Shaping a nanobody against a Telmatobacter response regulator

The target is a response regulator from Telmatobacter sp. DSM 110680, or possibly one domain of it: METKRPKVLVIDDEPTHADTLAMVLNISGFEAIAAHSATHGVDLAMQTAFDYLVTDVVMNGMNGIDAAIAIHRLLPNCRILLISGNNDTSPLLDAAIAQGHAFDILAKPVHPTVLLSYLRAPAGTIPE

The starting design is a 112-residue nanobody (VHH), numbered sequentially along its chain: EVQLVESGGGLVQAGGSLRLSCVASGIDIGDLVLAWYRQPPGNERDWVATIFEEEPVLADSVKGRFTVSRDNAKNTLYLQMNSLEPEDTATYYCWDLDNEIWGQGTLVTVSS

Here is the predicted structure of the unmutated complex.
Amino acid sequence: METKRPKVLVIDDEPTHADTLAMVLNISGFEAIAAHSATHGVDLAMQTAFDYLVTDVVMNGMNGIDAAIAIHRLLPNCRILLISGNNDTSPLLDAAIAQGHAFDILAKPVHPTVLLSYLRAPAGTIPE
Amino acid sequence: EVQLVESGGGLVQAGGSLRLSCVASGIDIGDLVLAWYRQPPGNERDWVATIFEEEPVLADSVKGRFTVSRDNAKNTLYLQMNSLEPEDTATYYCWDLDNEIWGQGTLVTVSS
Repeated sequence: METKRPKVLVIDDEPTHADTLAMVLNISGFEAIAAHSATHGVDLAMQTAFDYLVTDVVMNGMNGIDAAIAIHRLLPNCRILLISGNNDTSPLLDAAIAQGHAFDILAKPVHPTVLLSYLRAPAGTIPE
Repeated sequence: EVQLVESGGGLVQAGGSLRLSCVASGIDIGDLVLAWYRQPPGNERDWVATIFEEEPVLADSVKGRFTVSRDNAKNTLYLQMNSLEPEDTATYYCWDLDNEIWGQGTLVTVSS
């Protein structure tokens, strides 16, 4: 049985960033799809079983933490990584922790090689 | 400060060729994710090509006609455009994912 390329959902309301990051993942051994809103990302997760979610936290409309919670409920085995653009996301993160959610976080700017190292690492390992 | 400056645009007849350059300053381009976008008159920016390490990716509309490359010694990203069509008329921009910086653009006009 041949192993399929891991599927990655990328959510970012900046389309240029989302699309480019998905392209980098696609040429790097993954099958990545970009969504330009949290609601679009959740809709895609209803249709496709993703192995990874990479989402910006602060977005117009639904934020990335609420999207991560929704997608975790849809896809319990999906490994979730939040990308935070400022340190003032703490109230959102605190609310998620209070609900029993502890998501991995990388601070922006995230160089693609750092992201790839995280995605290639075994679950529960934080790349240096 | 990181800056990207495009050049090489101009007026060209359909079927012709142009090579665009994007010179970076303030950062080495070797490990960056770099892309070309274009904005046709009165329209939104459209993706043209991306390069990461040695792996180029091109939009379907330009595959087989355009190539993207970089010269690390000159700190320059290139877009070679062949078999140009009037639909390729646009302002061409380079973009850097890591710093999220756009250049100021270079105009390409393709006449029939």

The structures and binding effects here are model predictions, so experiments might show something different.

The nanobody sits against a helical stretch of the target from T16 to I27 and a neighboring patch from H111 to L116. In the binder's CDR3, W95, L97 and E100 gather around target H17, while D98 hydrogen-bonds to target H111. In CDR2, F52 lies on a largely hydrophobic surface, and E55 and V57 meet target I27. CDR1 contributes D31 and V33, the latter against target V24 and P112. From the framework, Y37 and W102 touch target T16, and W47 touches target M23. Each mutant carries one change to the running best, which begins as this design.

Binder L97 in CDR3 rests against target H17, T20 and P112. Does L97→Q gain or lose predicted affinity? It loses a great deal, and the change is dropped. The mutant cannot be placed reliably on the target, so its contacts are unknown. Glutamine probably brings a polar amide into a spot that favors a hydrophobic group.

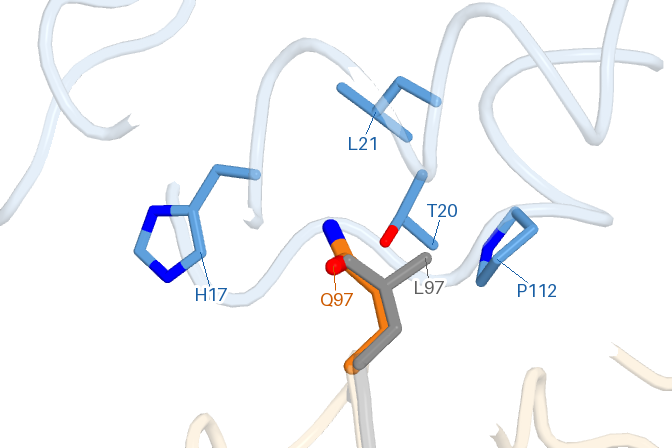
L97→Q is shown with target H17, T20, L21 and P112, with the old side chain gray, the new one orange and the target's residues blue. These views use one predicted model apiece and draw its polar contacts as dashes; the text goes by what most predictions agree on, which may be fewer bonds.

Binder E55 in CDR2 leans on target I27. Would you keep E55→N or drop it? Either would do, since predicted binding doesn't shift, and the running best retains E55. The shorter, neutral asparagine still reaches I27. A hydrophobic neighbor offers no partner for a charge, which may be why removing it matters little.

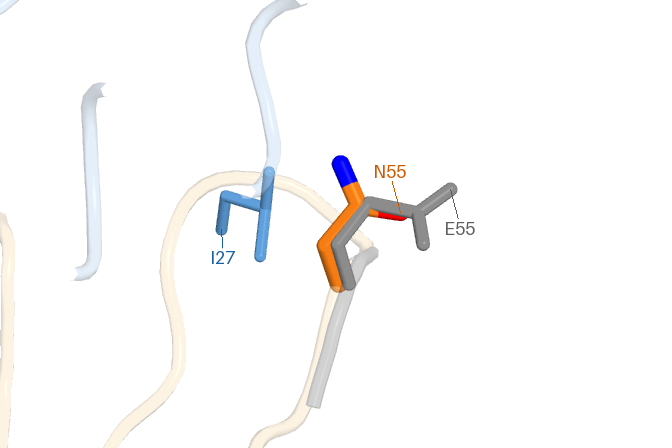
E55→N is shown beside target I27.

Binder F52, also in CDR2, covers target V24, I27, P112, T113 and L116. Would F52→W help or hurt the modelled interaction? Neither, really, so F52 stays. Tryptophan holds on to V24, P112 and L116 but gives up I27 and T113. The site seems to accept a larger aromatic ring without rewarding it.

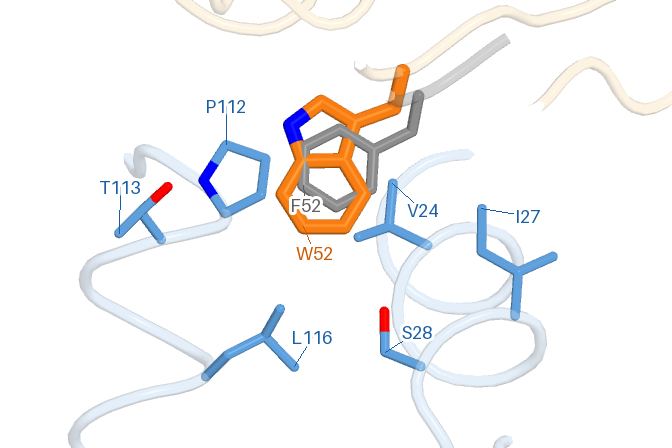
F52→W is shown with target V24, I27, S28, P112, T113 and L116.

Binder E100 in CDR3 lies against target H17. Does E100→Q leave the predicted affinity intact? Yes, it is about the same, and the change is not adopted. Glutamine keeps the contact and adds a hydrogen bond to H17. An extra bond need not pay off, perhaps because both partners must give up bonds to water to form it.

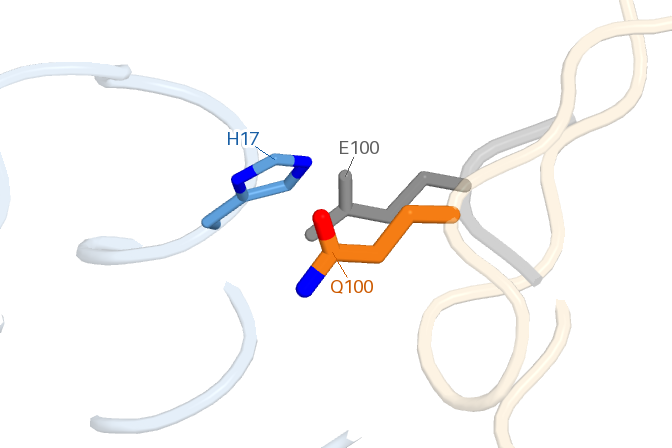
E100→Q is shown beside target H17.

Binder T50 in CDR2 only grazes target T20 and M23. Is T50→V something you'd regret ordering? Probably, because predicted binding gets worse, so T50 stays. No dependable bound arrangement emerges. Valine is nearly the same shape as threonine, which suggests that the hydroxyl matters, although such faint contacts do not explain why.

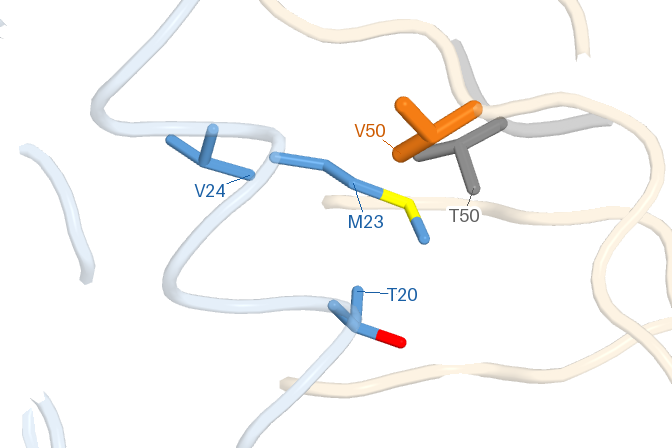
T50→V is shown with target T20, M23 and V24.

Binder D31 in CDR1 makes a backbone hydrogen bond with target H111. Could D31→Y weaken the modelled interaction? That is unlikely, as it comes out similar, and the running best is unchanged. Tyrosine makes no consistent contact with the target, so the original bond appears to contribute little.

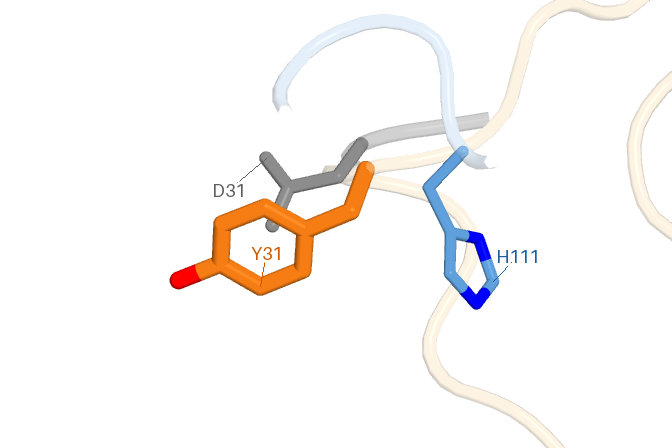
D31→Y is shown near target H111.

Binder D98 in CDR3 both touches target H111 and hydrogen-bonds to it. Does D98→Q gain or lose predicted affinity? It loses affinity and is set aside. The mutant's position on the target is too uncertain to read contacts from. A longer polar side chain may fit poorly beside H111, but this result alone does not show that the charge or the bond is required.

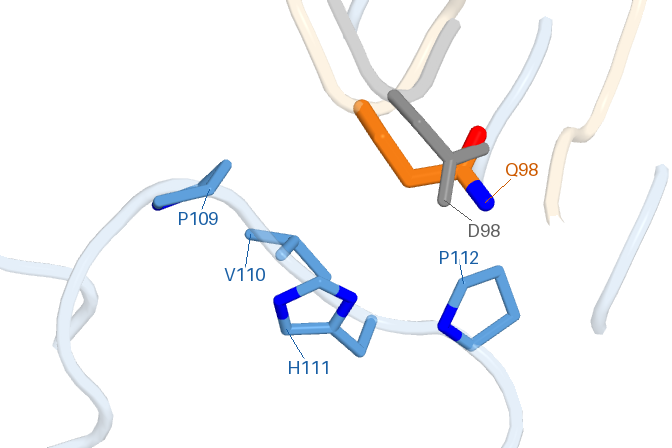
D98→Q is shown with target P109, V110, H111 and P112.

Binder V57 in CDR2 sits against target I27. Would you keep V57→Y or drop it? Drop it, because predicted binding suffers. The model settles on no trustworthy complex. One plausible reading is that tyrosine is too bulky for a space that compact valine fills well.

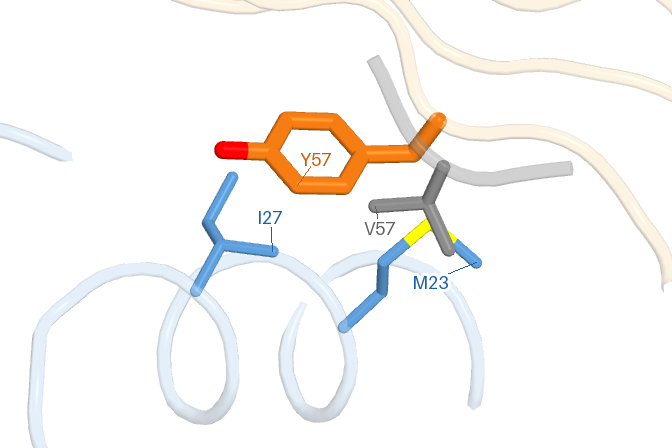
V57→Y is shown with target M23 and I27.

Binder L97 still meets target H17, T20 and P112. Would L97→F help or hurt the modelled interaction? It helps, and this mutant becomes the running best. Phenylalanine keeps H17 and T20 and now reaches L21, with P112 no longer among its main contacts. A broad hydrophobic ring probably fits this face of the helix better, which agrees with the poor showing of polar glutamine.

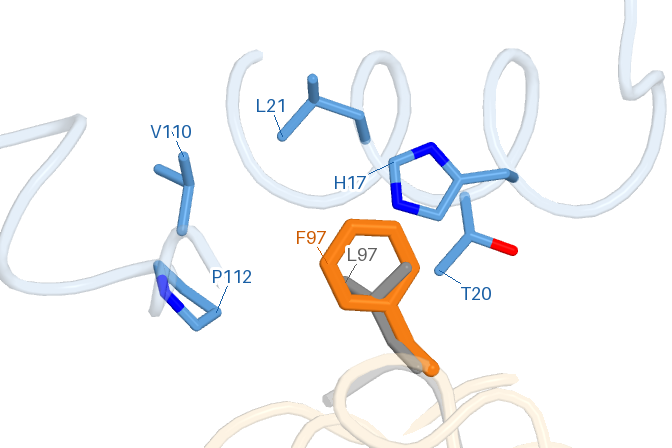
L97→F is shown with target H17, T20, L21, V110 and P112.

The new binder residue F97 lies against target H17, T20 and L21. Does F97→Y leave the predicted affinity intact? Yes, with no clear gain either, so F97 is carried forward. Tyrosine keeps those contacts and also touches P112. The ring appears to be what counts, and a hydroxyl at its tip is tolerated.

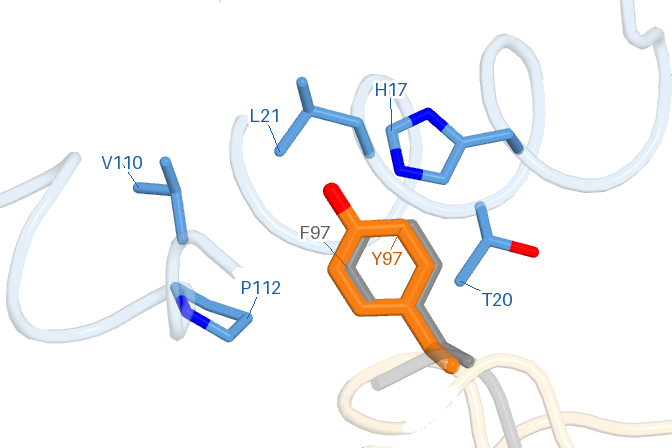
F97→Y is shown with target H17, T20, L21, V110 and P112.

Binder F52 spans target V24, I27, P112, T113 and L116. Is F52→L something you'd regret ordering? Very probably, since predicted binding gets far worse, and F52 remains. The mutant finds no convincing place on the target. Leucine is hydrophobic too, but it likely lacks the reach and flat face that let phenylalanine or tryptophan bridge the target's helices.

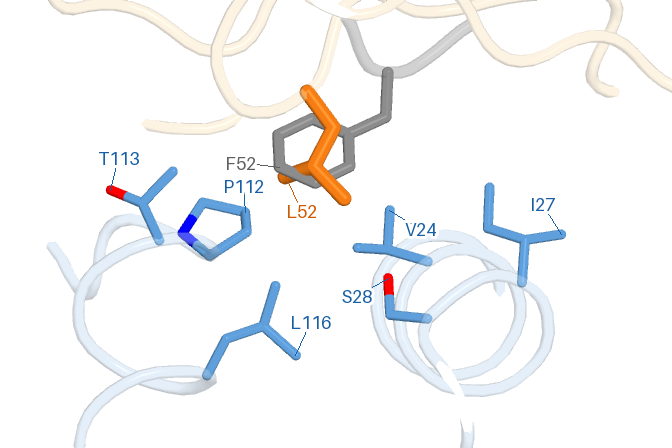
F52→L is shown with target V24, I27, S28, P112, T113 and L116.

Binder E55 remains next to target I27. Could E55→I weaken the modelled interaction? It should stay similar, and E55 is kept. Isoleucine also touches I27, but pairing hydrophobic side chains brings no evident reward here. With acidic, neutral polar and hydrophobic residues all faring alike, this is probably a peripheral position.

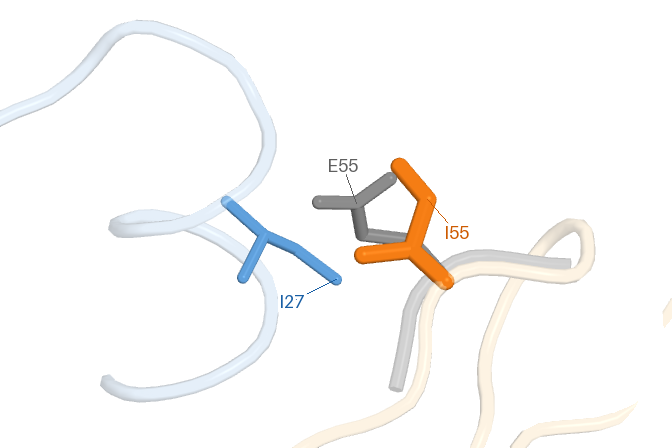
E55→I is shown beside target I27.

Binder V57 is another neighbor of target I27. Does V57→A gain or lose predicted affinity? It loses affinity, so valine stays. Alanine only brushes I27, and binder E55 loses its contact with that residue too. Binder E100 gains a hydrogen bond to target H17, which evidently does not compensate. Taken with the tyrosine mutant, this suggests that position 57 needs an intermediate size.

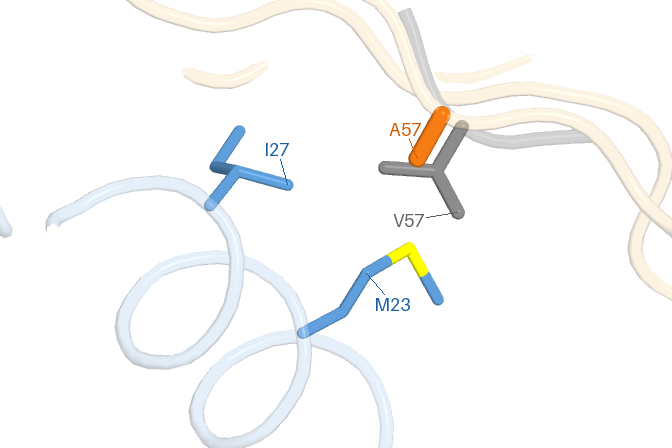
V57→A is shown with target M23 and I27.

In the running best, binder D98 hydrogen-bonds to target H111. Would you keep D98→L or drop it? Keep it, because predicted binding improves, making this the running best with both F97 and L98. Leucine gives up the bond and nestles against P109 and H111, while binder F97 picks up target V110. Proline and histidine rings offer surfaces for nonpolar contact, which may explain why leucine does better than aspartate while glutamine does worse.

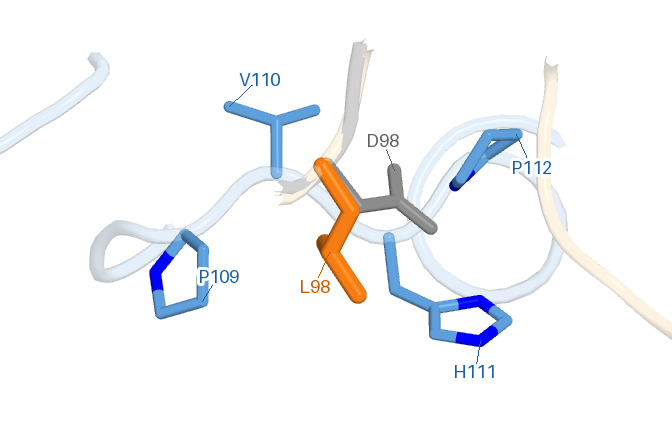
D98→L is shown with target P109, V110, H111 and P112.

Binder F52 now contacts target V24, I27, P112 and L116. Would F52→V help or hurt the modelled interaction? It hurts badly and is discarded. No credible placement is found for this mutant. Valine is smaller still than leucine, and the two results together suggest that this patch needs a large aromatic side chain.

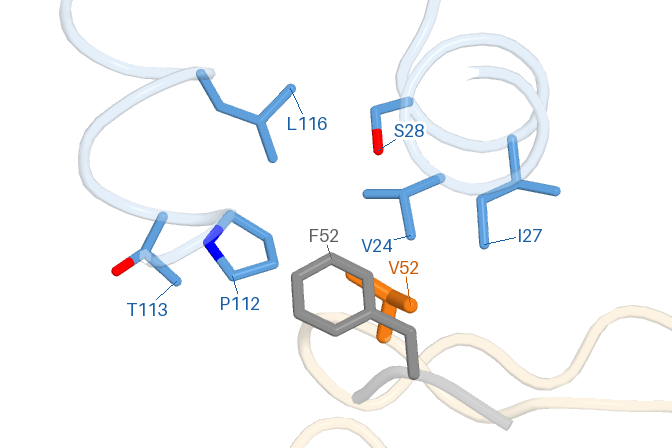
F52→V is shown with target V24, I27, S28, P112, T113 and L116.

Binder W95 in CDR3 lies across target T16, H17 and T20. Does W95→Q leave the predicted affinity intact? No, it drops sharply, and W95 is retained. The model cannot tell with any assurance where the mutant sits. Although these target residues are polar, they probably favor a broad ring lying over them, which a slim, flexible glutamine cannot supply.

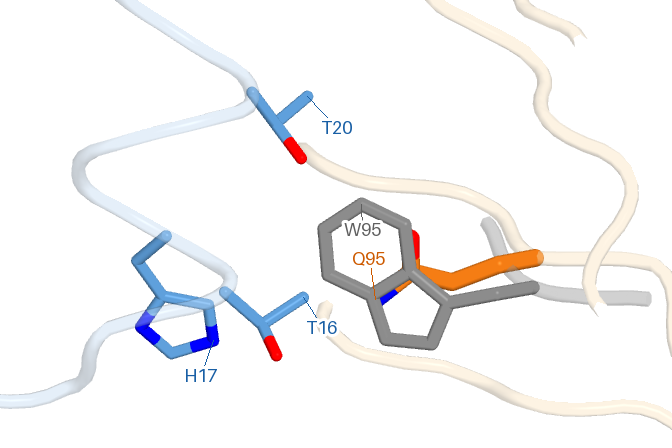
W95→Q is shown with target T16, H17 and T20.

Binder E100 continues to touch target H17. Is E100→D something you'd regret ordering? No, it improves predicted binding and becomes the running best. Aspartate still touches H17, and binder F97 loses a contact with target P112 that it had in the preceding design. These contacts do not explain the gain. Since glutamine, which matches glutamate in length, made no difference earlier, the shorter side chain may simply sit better.

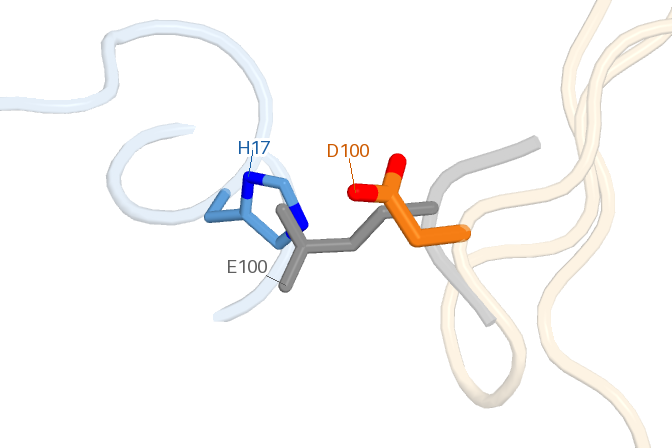
E100→D is shown beside target H17.

The best design overall combines L97→F, D98→L and E100→D, all in CDR3: EVQLVESGGGLVQAGGSLRLSCVASGIDIGDLVLAWYRQPPGNERDWVATIFEEEPVLADSVKGRFTVSRDNAKNTLYLQMNSLEPEDTATYYCWDFLNDIWGQGTLVTVSS

It is predicted to bind far better than the starting design, although confidence in its modelled interface is only moderate.

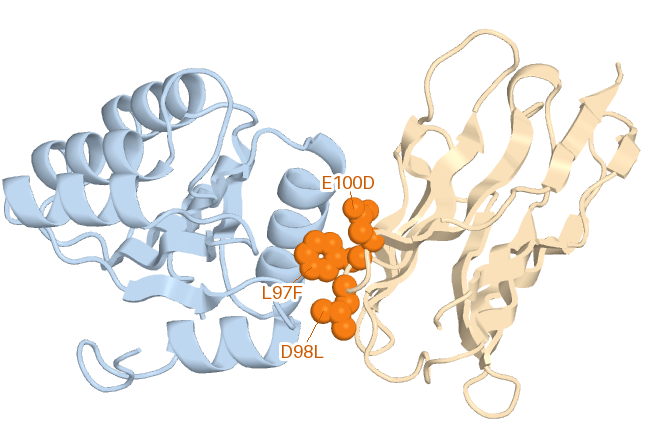
The whole final complex is shown with the target pale blue, the binder pale orange and the side chains that differ from the start as orange spheres.

For this target, the predictions favor an interface built on aromatic side chains. Binder position 52 needs phenylalanine or tryptophan over the patch around target V24, P112 and L116. Position 95 favors tryptophan across target T16, H17 and T20, and position 97 favors phenylalanine or tyrosine against target H17, T20 and L21. Beside these, the preferred residues are leucine at 98 against target P109 and H111, and a short aspartate at 100 next to target H17.

The predictions also favor keeping threonine at 50 and valine at 57, while 31 and 55 tolerate the changes tried. Binder V33, Y37 and W47 contact the target in the final design, but their importance is untested. The choices to avoid are smaller aliphatic residues at 52, glutamine at 95, 97 or 98, valine at 50, and much larger or smaller side chains at 57. Well-fitted nonpolar surface appears to count for more here than an additional hydrogen bond.